Tuning a minibinder against a DUF4440 domain

The target is a DUF4440 domain-containing protein from Candidatus Melainabacteria bacterium.

Target sequence: MDTTTVQYEIQVLEDKLVEAELRPDPNFFQTYLDDNAIMVNEGNAAMMKDKVVAAHQPGAGPKFTRVEMFDMQIIDHGTAAVVVCNGEYEMPGKTHKLKFTRTWVKKPEGWRIVSGTVA

Starting binder: MREEAKEELREEAEEIKENFDNPDLEQKYYENEDFASYVFINKNGDAPSMVVVYDYGGGFRYRLFFPF

Predicted structure:
Amino acid sequence: MDTTTVQYEIQVLEDKLVEAELRPDPNFFQTYLDDNAIMVNEGNAAMMKDKVVAAHQPGAGPKFTRVEMFDMQIIDHGTAAVVVCNGEYEMPGKTHKLKFTRTWVKKPEGWRIVSGTVA
Amino acid sequence: MREEAKEELREEAEEIKENFDNPDLEQKYYENEDFASYVFINKNGDAPSMVVVYDYGGGFRYRLFFPF
């Protein structure tokens, strides 16, 4: 049972995403979010790409000492991939536990995230 | 006591504000009979970044708005 090429490619991008959450790095999200990407936070109204990029500017959010994703499943659908994982975001004296889904689609310019949920 | 809870919340909110280290960070305070809260917003037009709530029946709760 082999890891597919899609699974390897998406794992590389998911590792970069973790760093982009931690730094933070708005350029990752500017590059890898599709222009029409949509994120749903706990079933609330969607957050669009411009707000996600803005929220990852230095100082726009709290500073984390650790960001990890774990229990990750990457489901290969050929020109799409679905990721499900758990995450931990640590601040001094506080740890936030989150659950994610992300959907990647392969576009002519490369893989792009088109949707996600967090809870 | 609600006054003690609000003092704990204020102290927690100050620690969070110091962590952001952002002169453009805005705090908005809300309270009702069940809870008190602070919302943290980058006043340069960003969406809320974080909420901290002291629920009088349940203690601290936090919500992060930006992880993707």

Every structure and outcome here is a model's prediction, and none has been tested by experiment.

We begin with N22S+S49L+Y62T+L64A. The binder's Asn22 and Ser49 hydrogen-bond to the backbone of target Gly59 and Ala60, respectively. On a binder strand, Tyr62 lies against target Lys94 and His96, and Leu64 against target Phe64 and His96. Here the mutations lower predicted binding. The variant has no reliable placement, but shrinking both strand residues plausibly leaves His96 poorly covered.

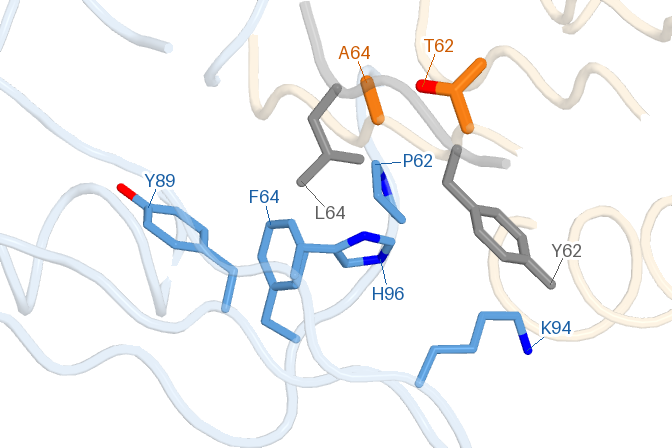
Y62T and L64A overlaid on the earlier pose near target Phe64, Lys94 and His96, with old side chains gray, new ones orange and target residues blue. Dashes in these pictures mark polar contacts in a single prediction; the text goes by what most predictions agree on, which may be fewer bonds.

F20V+S49D+Y62F changes Ser49 and Tyr62 again, along with helical Phe20, which rests on target Gly61 and Pro62. With these in place, predicted binding falls, and the pose is uncertain. Valine may reach that target loop poorly, and aspartate may be repelled by its carbonyl oxygens. The starting binder remains our working design.

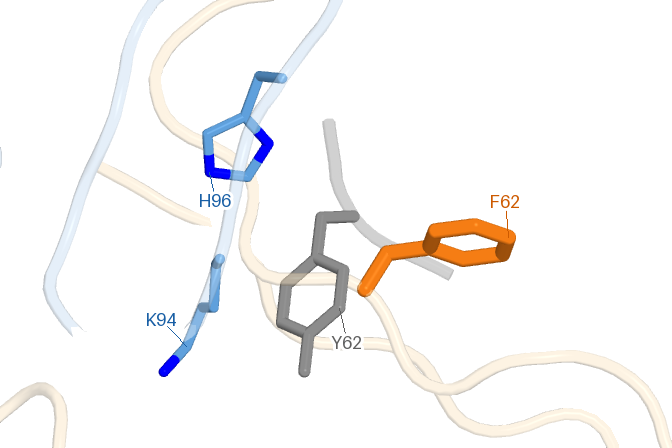
Y62F overlaid on the earlier pose beside target Lys94 and His96.

F20Y+L64F+F66H+F68V revisits Phe20 and Leu64 and alters the binder's tail. There, Phe66 touches target Gly61, Pro62 and Phe64, while Phe68 sits among target Phe29, Leu33, Met39, Val52, Arg102 and Ile113. Predicted affinity improves, and this becomes the working design.

Tyr20 adds target Ala60, and the binder's Phe64 extends to target Pro62 and Met91. His66 meets target Ala55 and His56, hydrogen-bonding to the latter through backbone. Val68 touches less of its pocket but keeps backbone hydrogen bonds to target Glu21 and Arg102. Broader coverage by the rings may explain the gain, though no mutation is isolated.

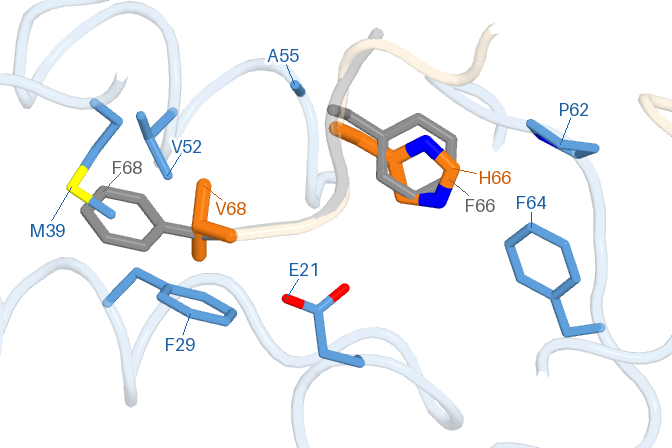
F68V and F66H among target Glu21, Phe29, Met39, Val52, Ala55, Pro62 and Phe64.

M50L+R63H+H66R replaces that histidine and two strand residues: Met50, which touches target Pro62, and Arg63, which grazes target Glu42. The computed verdict is a loss. No dependable pose emerges, but a long, charged arginine may fit badly where the compact histidine ring sat.

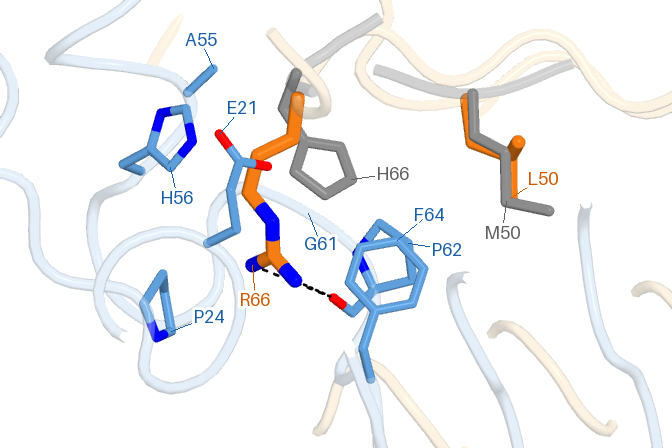
H66R and M50L near target Ala55, His56, Pro62 and Phe64.

In N19W+N42I+S49W, all three original residues hydrogen-bond to target backbone: Asn19 to Lys63, and Asn42 and Ser49 to Ala60. The variant is predicted to perform far worse than the working design. Its placement is unresolved, though bulky tryptophans could well crowd a loop that small polar groups approached closely.

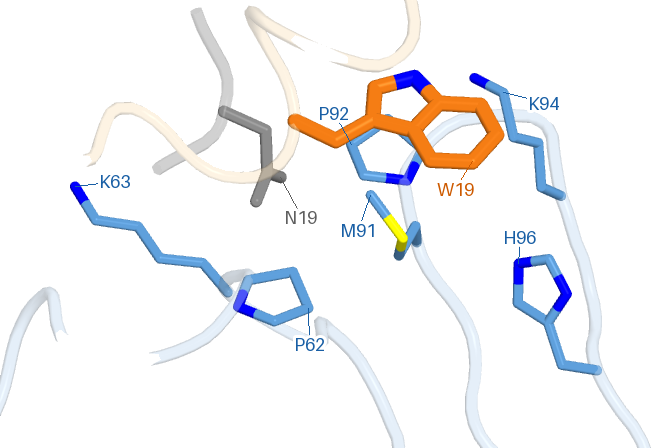
N19W overlaid on the earlier pose near target Lys63, Met91 and Pro92.

E15N+N22R+R63Q alters helical Glu15, which has no lasting target contact, Asn22 beside target Gly59, and Arg63 near target Glu42. Here the changes sharply lower predicted binding and leave the pose in doubt. Arginine may be too long to reproduce Asn22's backbone hydrogen bond.

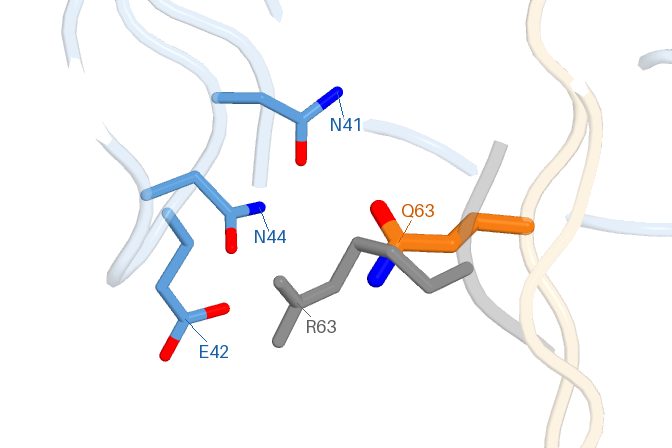
R63Q overlaid on the earlier pose near target Asn41, Glu42 and Asn44.

E12D+M50W+F65H changes Glu12, salt-bridged to target Lys94, Met50 on target Pro62, and Phe65 against target Asn44. With this set in place, predicted binding falls steeply. There is no trustworthy pose to inspect, but aspartate shortens the acid's reach and tryptophan may crowd the proline.

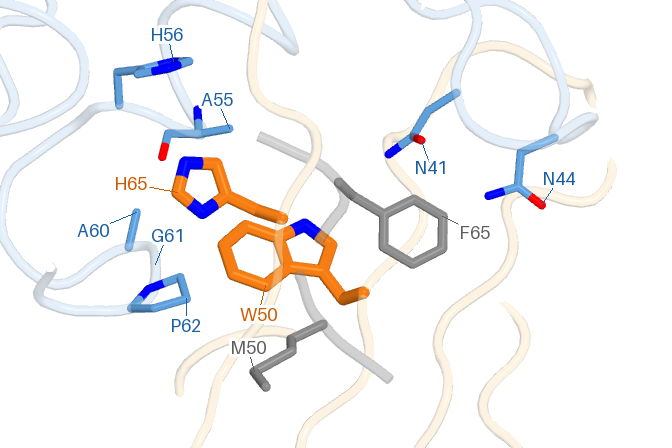
F65H and M50W near target Asn41, Asn44, Gly61 and Pro62.

N19R+S49D+V68T replaces the hydrogen-bonding Asn19 and Ser49, plus Val68 among target Phe29, Met39 and Val52. Predicted affinity worsens greatly, and the binder finds no settled position. Threonine matches valine's shape, but its hydroxyl is probably costly in a greasy pocket. Arg19 may also be repelled by target Lys63.

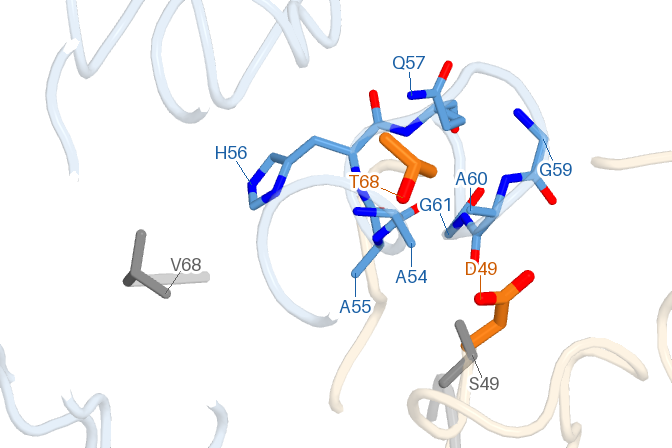
V68T and S49D overlaid on the earlier pose, with target Ala54 through Gln57 and Gly59 through Gly61.

M50L+R63K+F64L makes conservative swaps at Met50, by target Pro62, and Arg63, by target Glu42. It also removes the ring that touches target Pro62, Phe64, Met91 and His96. The modelled result is a loss, with an uncertain pose. Leucine covered less of this patch in the starting design, which suggests one cause.

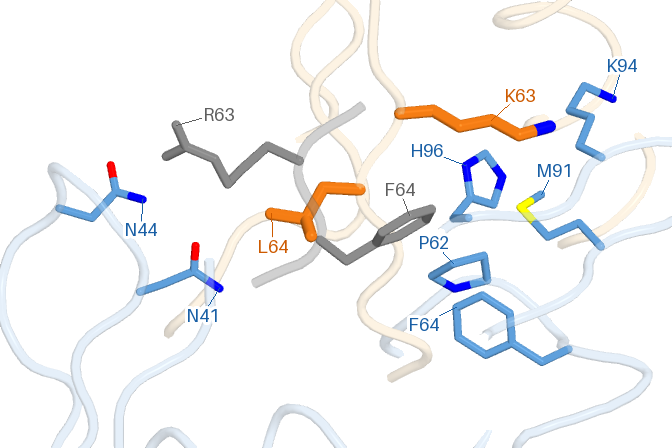
F64L and R63K overlaid on the earlier pose near target Asn41, Pro62, Phe64, Met91 and His96.

Y20Q+Y62I+F65W+P67Y changes Tyr20 on the target's Ala60 to Pro62 loop, Tyr62 on target His96, Phe65 on target Asn44, and Pro67 against target Tyr89, Leu98 and Phe100. This form is expected to bind far worse than the working design. No clear pose results, but it gives up aromatic faces at 20 and 62 and may overfill the proline's site.

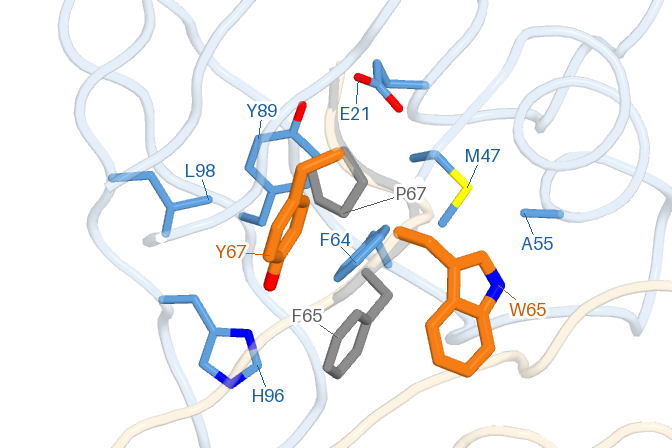
P67Y and F65W near target Met47, Phe64, Tyr89 and Leu98.

E12W+D21E+N22Y+H66L alters the salt bridges from Glu12 to target Lys94 and from Asp21 to target Lys63. It also replaces Asn22 at target Gly59 and His66 at target His56. Here the mutations greatly lower predicted binding. The pose is unreliable, and disturbing so many polar contacts together may be responsible.

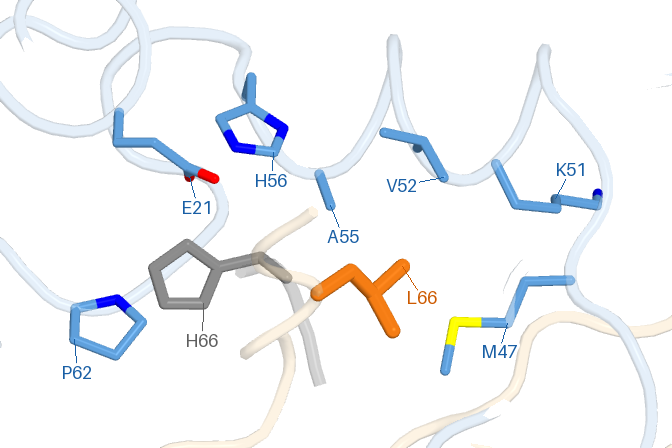
H66L near target Ala55, His56 and Pro62.

K28R+Y56F+P67L changes Lys28 and Tyr56, neither in steady contact with the target, and Pro67 beside target Tyr89, Leu98 and Phe100. With these in place, predicted binding rises greatly, and the variant becomes the working design.

Leu67 touches target Glu21 and Tyr89. The binder's Phe64 now reaches target Leu98, and Gly45 and Asp46 form backbone hydrogen bonds to target Lys51, although Asn42 loses its bond to target Ala60. Removing proline's rigid ring may let the tail settle better, but the other two mutations could contribute indirectly.

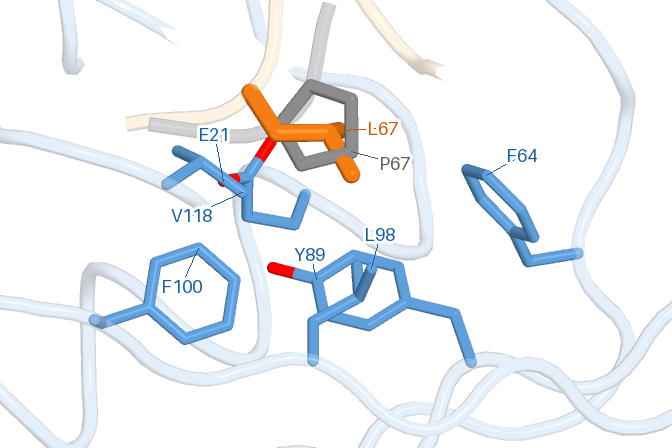
P67L among target Glu21, Phe64, Tyr89, Leu98 and Phe100.

E14K+S49T changes helical Glu14, which has no steady target partner, and Ser49, bonded to target Ala60. Predicted affinity is about the same, so the working design stands. Thr49 trades the hydrogen bond for contact with target Gly61. The bond thus seems dispensable, and the earlier replacements may have suffered from bulk, charge or accompanying mutations.

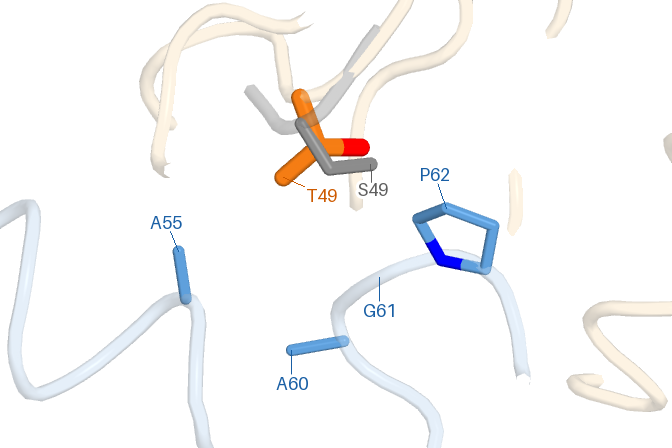
S49T beside target Ala60, Gly61 and Pro62.

E12A+A47R+R63N+F65N removes the salt bridges from Glu12 to target Lys94 and from Arg63 to target Glu42. It also replaces Ala47, against target Ala54 and Ala55, and Phe65, against target Asn44. The computed verdict is a large loss.

Asn65 hydrogen-bonds to target Asn41 and Asn44, but Arg47 lies by target Met47 and Lys51, and the backbone bonds from Gly45 and Asp46 to that lysine vanish. Lost charge pairs and a bulky cation beside a lysine probably outweigh the new bonds.

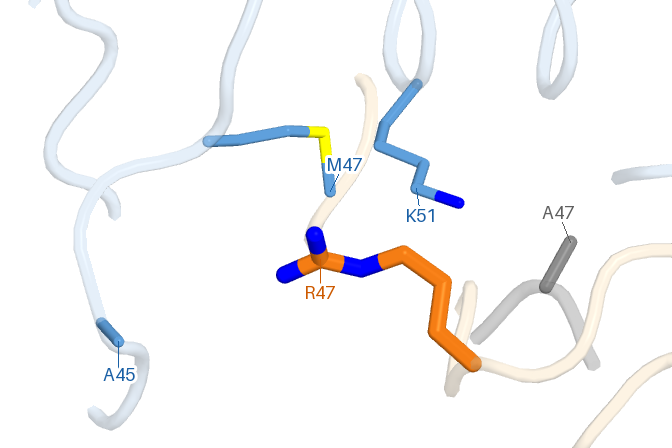
A47R near target Ala45, Met47 and Lys51, with the old binder overlaid on the new pose.

N42A+G45E changes Asn42, which now simply rests on target Ala60, and loop residue Gly45, backbone-bonded to target Lys51. This form is predicted to outperform the working design and replaces it. Ala42 keeps the Ala60 contact, while Glu45 gives up the lysine bond and lies along target Ala54, Gln57 and Ala60. A side chain where glycine had none plausibly adds useful surface, though the two effects cannot be separated.

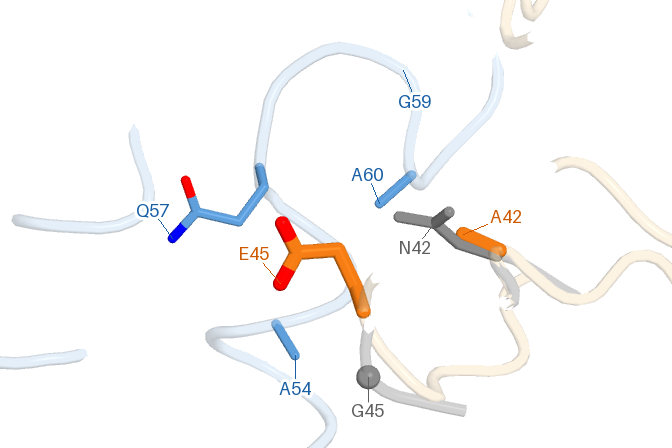
G45E and N42A near target Ala54, Gln57, Gly59 and Ala60.

N19I+D46E+H66L+V68L alters Asn19 at target Lys63, Asp46, now salt-bridged to target Lys51, His66 at target Ala55, His56 and Pro62, and Val68 in its hydrophobic pocket. Here the mutations lower predicted binding severely, leaving no credible pose. Isoleucine cannot supply Asn19's side-chain hydrogen bond, and leucine may be the wrong shape to replace histidine.

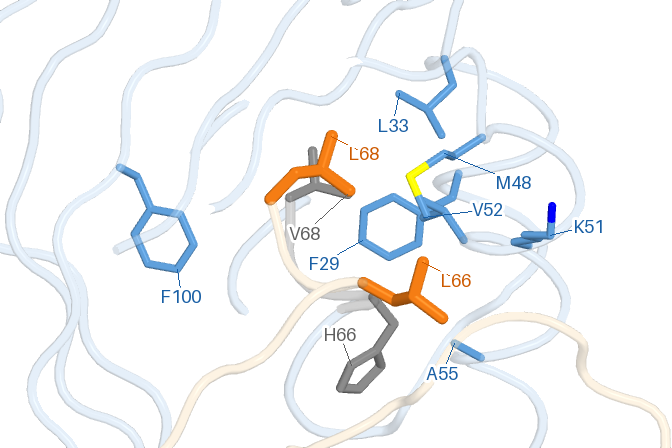
V68L and H66L near target Phe29, Leu33, Val52 and Ala55.

E12G+A42G+E45D+L67M changes Glu12, now only brushing target Lys94, Ala42 and Glu45 around target Ala60, and Leu67 against target Glu21 and Tyr89. With these in place, predicted binding falls steeply and the placement is unclear. Glycines may loosen the binder's helix and strand, while aspartate may fall short of the surface that glutamate covered.

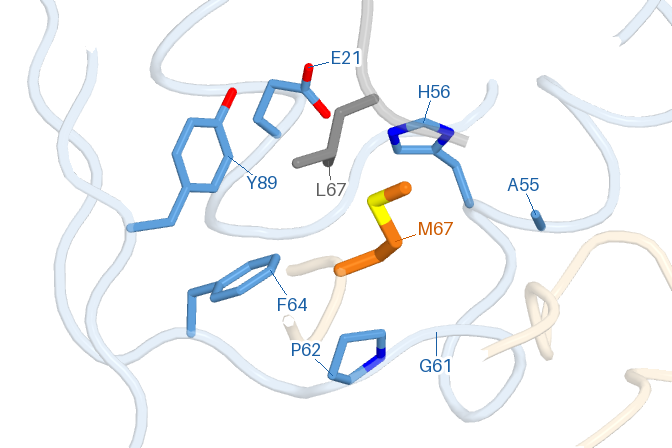
L67M overlaid on the earlier pose near target Glu21, Phe64 and Tyr89.

The best design therefore carries F20Y+K28R+N42A+G45E+Y56F+L64F+F66H+P67L+F68V. It is predicted to bind far better than the start, with a confidently modelled interface.

Final binder: MREEAKEELREEAEEIKENYDNPDLEQRYYENEDFASYVFIAKNEDAPSMVVVYDFGGGFRYRFFHLV

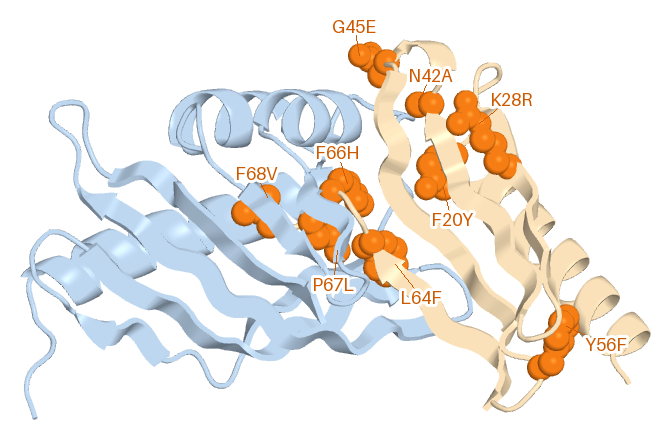
The final complex, with the target pale blue, the binder pale orange and side chains that differ from the start as orange spheres.

Since mutations came in groups, preferences at single positions are inferences. The predictions favor aromatic residues at binder positions 62 and 64, around target His96, and histidine at 66 against target Ala55, His56 and Pro62. They favor leucine at 67 beside target Tyr89, and valine at 68 in the pocket of target Phe29, Leu33, Met39 and Ile113, with its backbone bonded to target Glu21 and Arg102.

Around the target's Gly59 to Lys63 loop, they favor tyrosine at binder position 20, asparagines at 19 and 22, methionine at 50, glutamate at 45, alanine at 42, and serine or threonine at 49. Binder Asp21 and Asp46 pair with target Lys63 and Lys51. The changes to avoid appear to be bulk or charge at 19, 22, 47 and 49, a polar side chain at 68, loss of the rings at 20, 62, 64 and 66, and glycine within helices or strands.